A methionine on one of the target's helices offers a flexible, nonpolar side chain in the middle of the site, with other hydrophobic residues around it and arginines toward the edges. The target is the UPF0102 protein CC_0143, and the binder is a nanobody. Each design is judged from a predicted structure, so contacts and outcomes alike are computed rather than measured.

Target sequence: MAAGVRQSRGTAARKVGRRAEVIAALWLMAKGYRILGFRLATPLGEIDLLAQRGKVLAVVEVKQRTTIEDALDAVKPTQRERLRRAATHLAAHRAGLRDLLVRLDLIAMAPGRPPRHLPDAWGGA

Starting nanobody: QVQLVESGGGLVQAGGSLRLSCAASGSISSAYAAGWYRQAPGKQRELVAAIISDGTIIYADSVKGRFTLSRDNAKNTVYLQMNSLKPEDTAVYYCNVLEEEAYWGQGTQVTVSS

Co-folded model of the target and the binder:
């Protein structure tokens, strides 16, 4: 009984997260991005969504919160640095991606609101 | 490789209805998503409606309550029922299926006259 309840709850949580990533991908495709993958593992962490448009390799973090403002604030500075390192590692170790310009993007989502895509969300150095 | 063919577009007066169909040449039951985008002249393409693999259906705010998306897996077909059409709905409508890569139809013109 307990194992089944825990398993069911965990599965529901993962399905919600996958729904958000697919929705984010739908939004990016409207903008002309090619989707390269979801939930990509690297030694430095997991990347939610990877997409390409032209010479830009967008490494996309997807955050869903009660409000868009909370989703925009959800990624802490240390997490941003880790994501940048993971993205650089991925690009360096996959054929066809090495010459692309790695960009960290955020897609912020909230119920009842359209996704908000922030290219180069934590830009600058 | 999946080919997508849209049909059902045309000219209709404001307030009217149209039903778009998108027939796929192969199975779409395992796709991450299937649905419709539209692009009006001089505007960026926008998502109109999509059904994702868990059955959730998403609509653009501008079409909620007026458009209904459905899918018939046995016929490998996605439908968009468009009611209460407005001139602002005028666009080329594109069917899209997202698997490991995205497949796009050639587009069907919808024109809503005032």
């Amino acid at each position: 009984m307990a194992a089944g309840v825990r398993q069911s709850r965990g599965t529901a949580a993962r399905k919600v997260g996958r729904r958000a990533e697919v929705i984010a991908a739908l939004w990016l495709m409207a903008k002309g991005y090619r989707i390269l993958g979801f939930r990509l593992a690297t030694p430095l962490g997991e990347i939610d969504l990877l997409a390409q448009r032209g010479k830009v390799l967008a490494v996309v973090e997807v955050k869903q919160r009660t409000t868009i403002e909370d989703a925009l604030d959800a990624v802490k500075p240390t997490q941003r640095e880790r994501l940048r390192r993971a993205a650089t590692h991925l690009a360096a170790h996959r054929a066809g991606l090495r010459d692309l310009l790695v960009r960290l993007d955020l897609i912020a989502m909230a119920p009842g609101r359209p996704p908000r895509h922030l290219p180069d969300a934590w830009g600058g150095a | 490789q999946v080919q997508l063919v849209e049909s059902g577009g045309g000219l209709v007066q404001a307030g009217g209805s149209l039903r778009l169909s998108c027939a796929a040449s192969g199975s779409i039951s395992s796709a991450y998503a299937a649905g419709w985008y539209r692009q009006a002249p001089g505007k960026q393409r926008e998502l109109v409606a999509a059904i994702i693999s868990d059955g959730t259906i998403i609509y653009a705010d501008s079409v909620k309550g007026r458009f209904t998306l459905s899918r018939d897996n046995a016929k490998n077909t996605v439908y968009l029922q468009m009611n209460s059409l407005k001139p602002e709905d005028t666009a080329v409508y594109y069917c899209n299926v997202l698997e490991e890569e995205a497949y796009w139809g050639q587009g069907t013109q919808v024109t809503v006259s005032s």

Numbering runs sequentially along each chain and follows no antibody scheme. The methionine is target M29. Its helix also carries R18, R19, V22, I23, L26 and A30, and the neighboring strands supply R34, I35, L36 and F38.

At the start, binder Y32 in CDR1 lies against target V22 and F38. CDR2 covers R19, V22, I23 and L26, with a salt bridge from binder D54 to R19. Binder L98 in CDR3 and framework residues Y37 and W104 meet M29, and Y37 hydrogen-bonds to the backbone of target L26. Each round mutates the parent, meaning the best design so far.

## Round 1: I58->Y

The CDR2 mutation I58->Y is predicted to be neutral. The isoleucine rests against target I23, whereas the longer tyrosine reaches W27, and binder I52 picks up I23. One hydrophobic contact seems to substitute for another, and the parent stays.

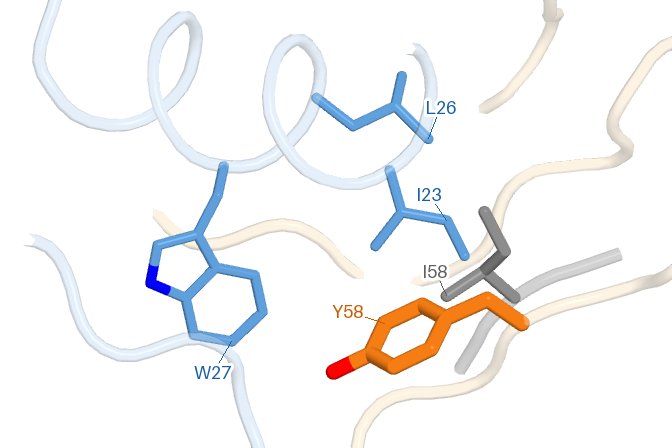
I58->Y near target I23, L26 and W27, with the old side chain gray, the new one orange and target residues blue. In every panel, a dashed line is a polar contact in that particular model; the text counts only contacts that most of the models share.

## Round 2: A33->I + I52->L

With A33->I in CDR1 and I52->L in CDR2, the modelled interface deteriorates sharply. Binder I33 adds target V22 to the alanine's contact with L26. Position 52, however, goes from firm contact with R19 and V22 to merely grazing the helix. Crowding at 33 or altered branching at 52 could be responsible, and both mutations are dropped.

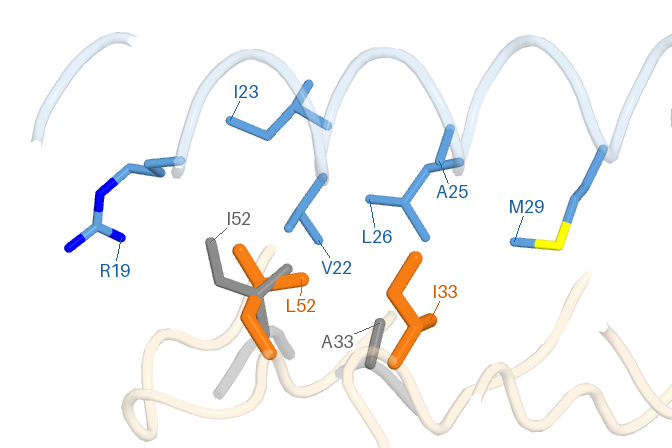
A33->I + I52->L beside target R19, V22, I23 and L26.

## Round 3: L98->V

Shortening a CDR3 side chain with L98->V leaves the ranking about where it was. The valine gives up target M29 and I35 and meets F38. Binder A102 now touches M29, binder E100 pairs with target R18, and I52 shifts from R19 to I23. These adjustments may offset the loss, and leucine is kept.

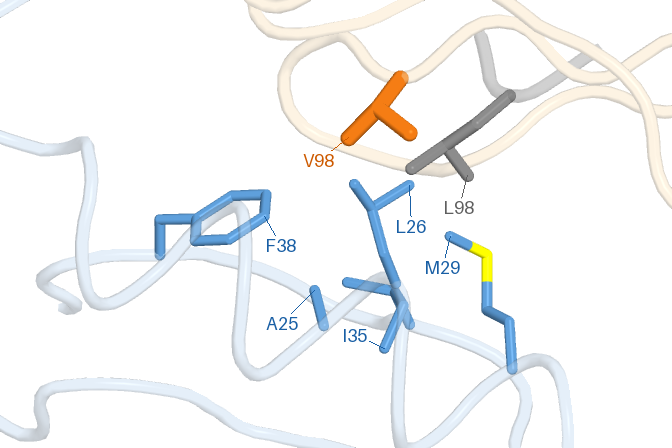
L98->V among target M29, I35 and F38.

## Round 4: I52->P + L98->G

The pair I52->P + L98->G ranks far lower. No reliable binding pose emerges, so there are no new contacts to read. The parent uses these side chains to cover target R19 and V22 at one end and M29 and I35 at the other. Proline also restricts the backbone while glycine loosens it, so several causes are possible. Neither mutation is retained.

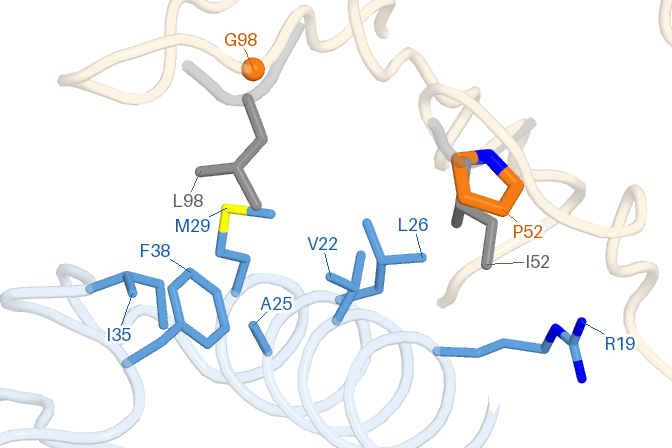
I52->P + L98->G laid onto the parent's pose, near target R19, V22, M29 and I35.

## Round 5: Y32->E + E99->M

When Y32->E in CDR1 is combined with E99->M in CDR3, the modelled interface improves. The glutamate at 32 keeps the tyrosine's contact with target V22, loses F38 and forms a salt bridge with R18. Binder E99 has no consistent partner, and its replacement only brushes F38.

The new charge pair is an appealing explanation, but removing an acid from beside a hydrophobic patch could also help, and this round cannot separate the two. The double mutant becomes the parent.

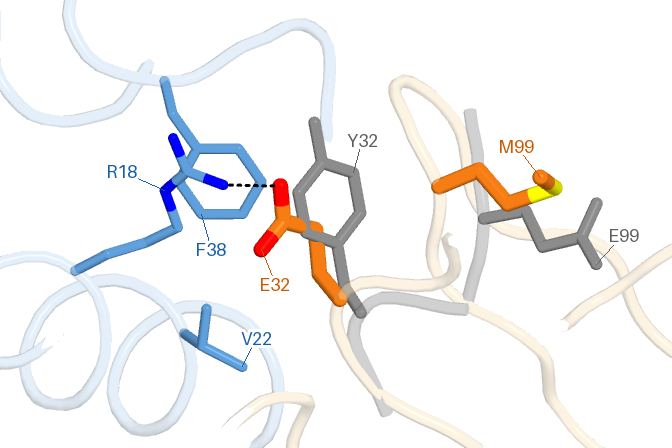
Y32->E + E99->M with target R18, V22 and F38.

## Round 6: I58->F

I58->F, in CDR2, is predicted to be deleterious. Both side chains contact target I23, so the contacts do not explain the drop. Phenylalanine lacks the W27 contact that tyrosine makes in round 1, although the parents also differ. Isoleucine stays.

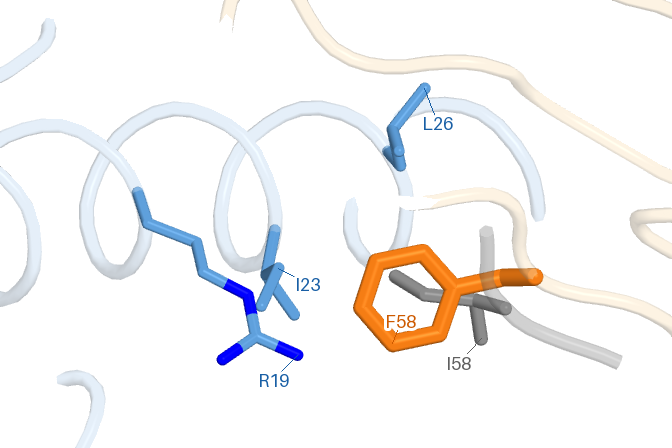
I58->F beside target R19, I23 and L26.

## Round 7: N96->K + L98->P

Two CDR3 mutations, N96->K + L98->P, make little difference to the ranking. Lysine touches target M29 as asparagine does, and proline preserves the leucine's contacts in this parent with M29, I35 and F38. Binder W104 loses M29, while small gains appear elsewhere, including binder A102 against target R34. Proline's nonpolar ring appears able to cover the patch in this pairing. The parent is unchanged.

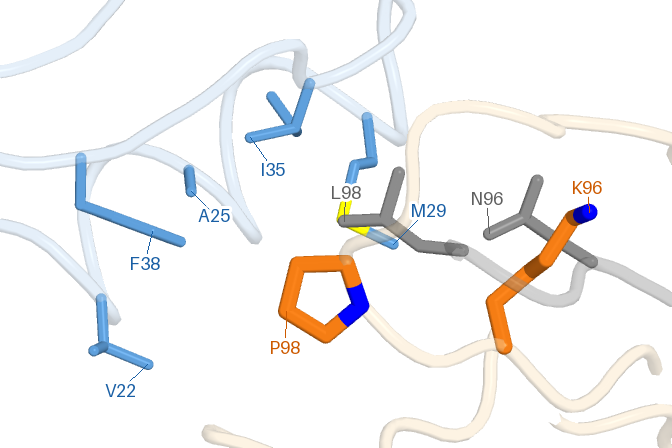
N96->K + L98->P facing target M29, I35 and F38.

## Round 8: A31->I + E32->L

In CDR1, A31->I + E32->L ranks level with the parent. Position 31 makes no lasting contact as either residue. Leucine at 32 forfeits the salt bridge but lies along target R18, V22 and F38. Arginine has a hydrocarbon stem beneath its charged tip, so nonpolar contact plausibly compensates for the lost charge pair. Neither mutation goes forward.

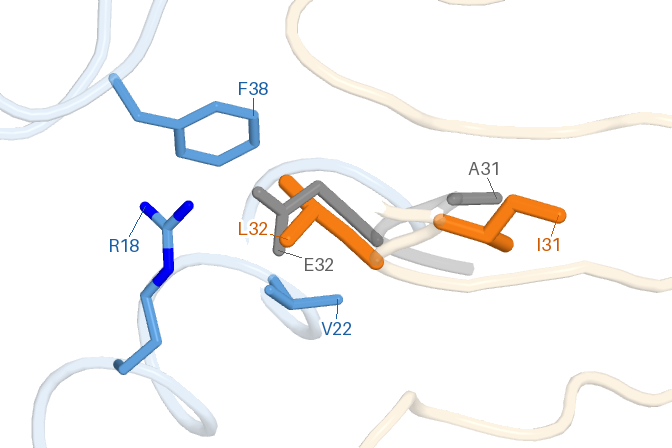
A31->I + E32->L near target R18, V22 and F38.

## Round 9: A33->W + A50->L

A33->W + A50->L, spanning CDR1 and CDR2, is predicted to be strongly deleterious. Both alanines sit against target L26 in the parent, and the variant cannot be placed on the target with confidence. The likely problem is too much bulk where the helix approaches closely, though either mutation could be the cause. Both alanines remain.

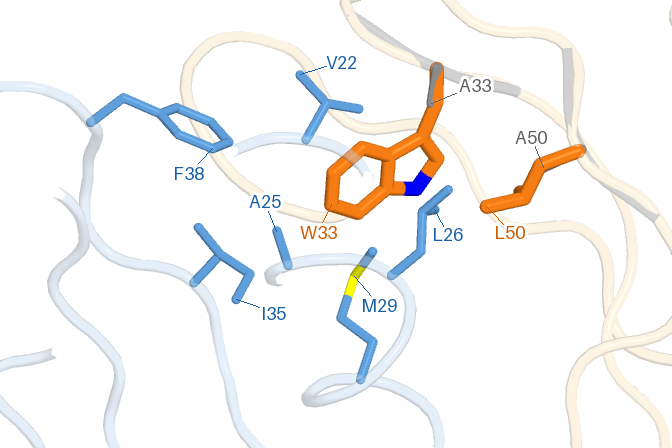
A33->W + A50->L superposed on the parent's pose, around target V22, A25, L26 and M29.

## Round 10: L98->A

The CDR3 variant L98->A ranks lower. Where leucine spans target M29, I35 and F38, alanine just skims M29. Binder E32 gains F38, but A33 loses target L26 and T56 loses its hydrogen bond to R19. A methyl group seems too small for a space that valine and proline can serve, and the mutation is discarded.

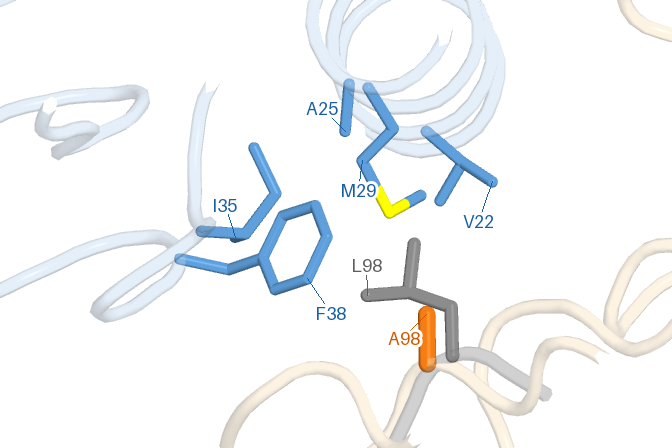
L98->A opposite target M29, I35 and F38.

## Round 11: E32->Y + T56->I

With E32->Y in CDR1 and T56->I in CDR2, the modelled interface holds steady. The restored tyrosine exchanges the salt bridge to target R18 for contact with F38 and still touches V22. Isoleucine at 56 leans on R19 where threonine hydrogen-bonds to it. Two polar interactions thus give way to nonpolar ones at no evident net cost, and the parent stands.

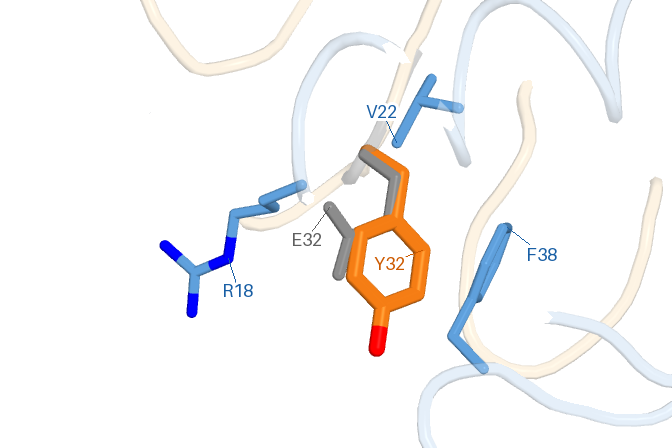
E32->Y with target R18, V22 and F38.

## Round 12: S53->A

S53->A is predicted to be neutral. Neither side chain at this CDR2 position engages the target consistently, which probably explains why the hydroxyl is dispensable. Binder N96 loses its contact with target M29 without apparent consequence. Serine is kept.

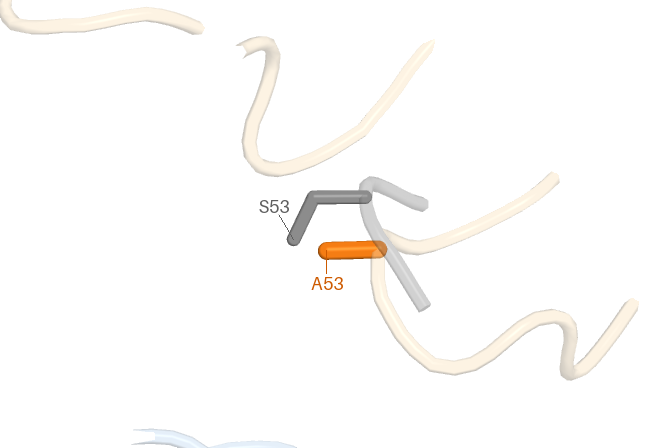
S53->A, with no target residue close enough to be drawn.

## Round 13: A102->D

The CDR3 mutation A102->D is predicted to be beneficial. Alanine only grazes target M29, whereas aspartate sits against M29, R34 and I35. It forms a salt bridge with R34 and a hydrogen bond to the backbone of I35, and its own backbone hydrogen-bonds to R34. Binder R45 also gains target A30 and binder E101 gains L36, while A33 loses L26.

A short acid appears well suited here because it can satisfy both a positive side chain and the backbone of a strand. As the only mutation in this round, it earns the credit, and it joins E32 and M99 in the new parent.

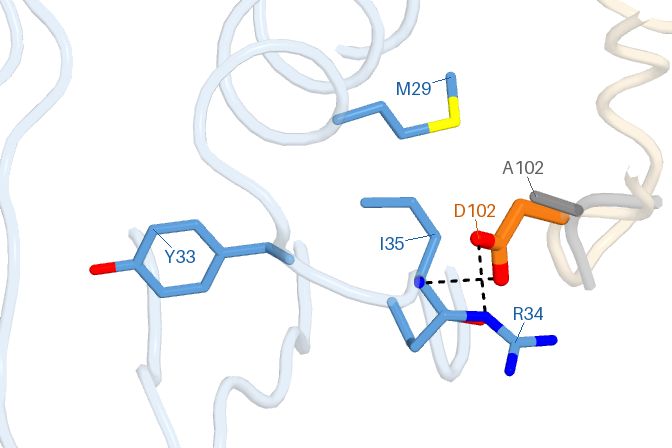
A102->D beside target M29, R34 and I35.

## Round 14: I52->D

Under I52->D in CDR2, the modelled interface deteriorates greatly. The aspartate forms a salt bridge with target R19 but abandons the isoleucine's contacts with V22 and I23, and binder D54 loses its own bridge to R19. The new charge pair therefore only replaces an existing one, apparently at the price of hydrophobic cover on the helix. The parent keeps I52.

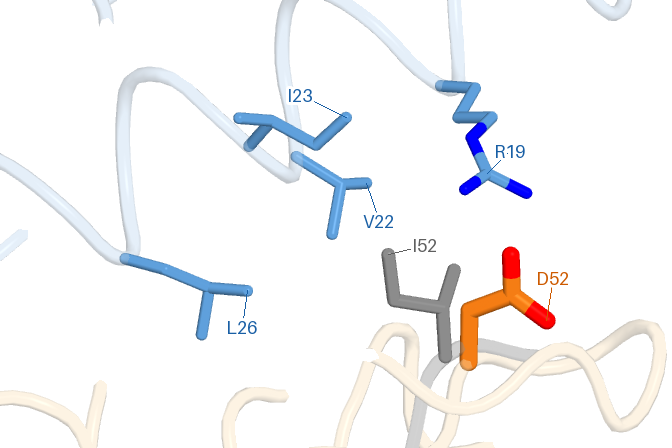
I52->D near target R19, V22 and I23.

## Round 15: E32->Y

On its own, E32->Y ranks about the same as the parent. This CDR1 tyrosine hydrogen-bonds to target R18 and lies against R18, V22 and F38, in place of the glutamate's salt bridge and V22 contact. The result cautions against crediting round 5 to the salt bridge alone. M99 may contribute there, but it is never tested by itself. E32 stays.

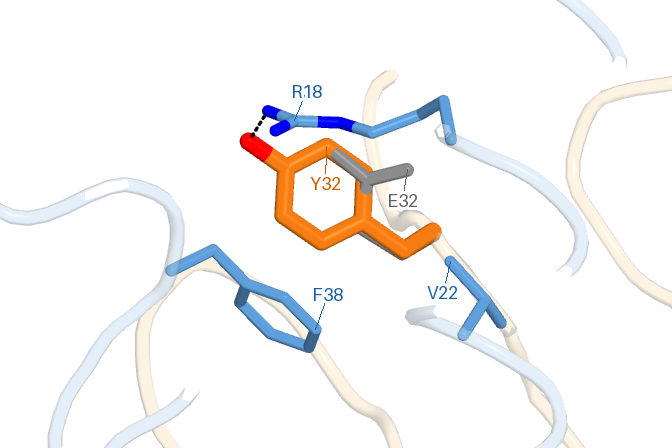
E32->Y against target R18, V22 and F38.

## Round 16: D54->Y

D54->Y sends the design far down the ranking. The mutation removes the CDR2 salt bridge to target R19, and the prediction settles on no trustworthy complex. Losing the charge is a plausible cause, as is the bulk of the ring. Aspartate is retained.

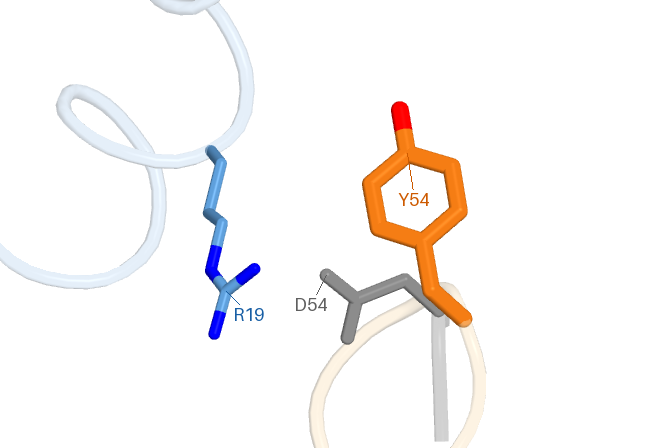
D54->Y placed onto the parent's pose, next to target R19.

## Round 17: I52->M + E101->L

Together, I52->M in CDR2 and E101->L in CDR3 are predicted to be neutral. Methionine keeps target V22 and I23 and adds R19, and leucine touches L36 as the glutamate does. Binder R45 trades its contact with target A30 for a hydrogen bond to the M29 backbone. A flexible nonpolar chain seems able to stand in for I52, but the parent is not replaced.

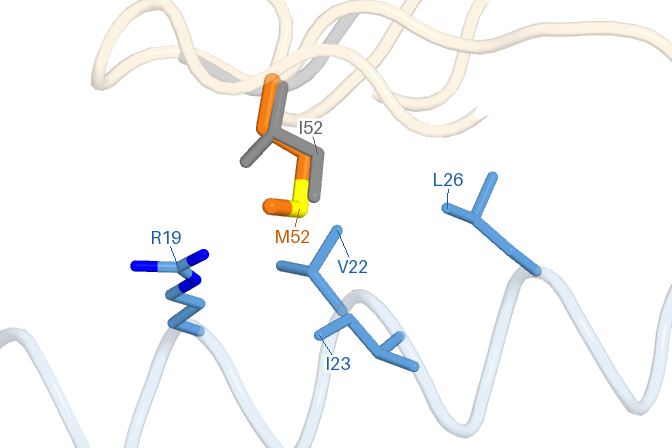
I52->M along target R19, V22 and I23.

## Round 18: L98->G

With L98->G in CDR3, the modelled interface deteriorates severely. Glycine keeps none of the leucine's contacts with target M29, I35 and F38, and the pose shifts. Binder L47 gains target L26, but R45 loses A30, E101 loses L36 and D102 loses M29. Leucine probably both fills the patch and steadies the loop, and it stays. This mutation might by itself account for the result of round 4.

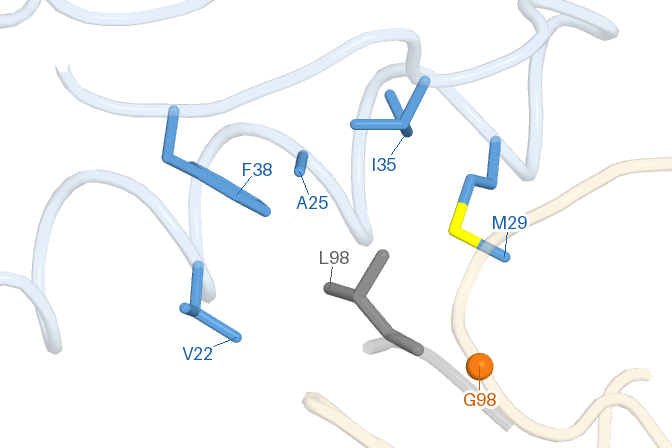
L98->G facing target M29, I35 and F38.

## What the target wants

The best design is the parent from round 13, carrying Y32->E + E99->M + A102->D. It ranks far higher than the starting nanobody, and its interface is predicted with confidence.

Final nanobody: QVQLVESGGGLVQAGGSLRLSCAASGSISSAEAAGWYRQAPGKQRELVAAIISDGTIIYADSVKGRFTLSRDNAKNTVYLQMNSLKPEDTAVYYCNVLMEEDYWGQGTQVTVSS

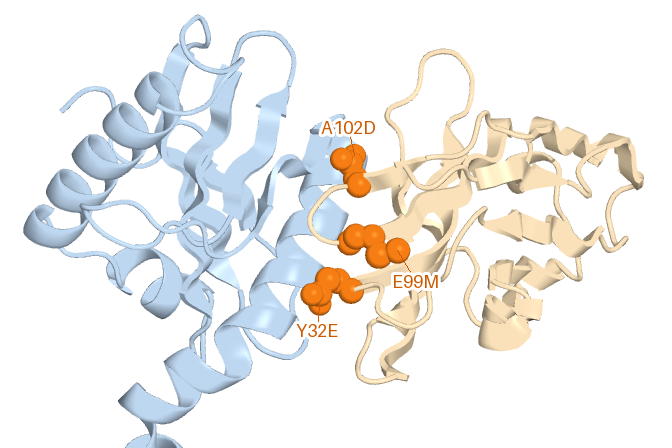
The final complex, with the target pale blue, the binder pale orange and side chains that differ from the start shown as orange spheres.

The predictions favor a hydrophobic center flanked by acids. Binder position 98 needs enough nonpolar side chain to engage the patch formed by target M29, I35 and F38. Leucine or valine serves, as does proline alongside K96. Position 52 prefers a nonpolar residue seated on target V22 and I23, either isoleucine or, in the pairing tested, methionine. Framework Y37 and W104 also meet M29, but neither is varied.

At the edges, the models favor aspartate at binder 102, facing target R34 and the I35 backbone, and aspartate at 54, facing R19. Position 32 is more permissive, accepting glutamate, tyrosine or leucine beside target R18 and V22. M99 belongs to an improving pair, though its own role is unresolved.

The predictions argue against alanine or glycine at binder 98, aspartate at 52, tyrosine at 54 and phenylalanine at 58. They also favor keeping 33 and 50 small near target L26, although that evidence comes only from double mutants. A new salt bridge is most promising where it adds to the existing contacts, and least where it costs hydrophobic cover and displaces another bridge.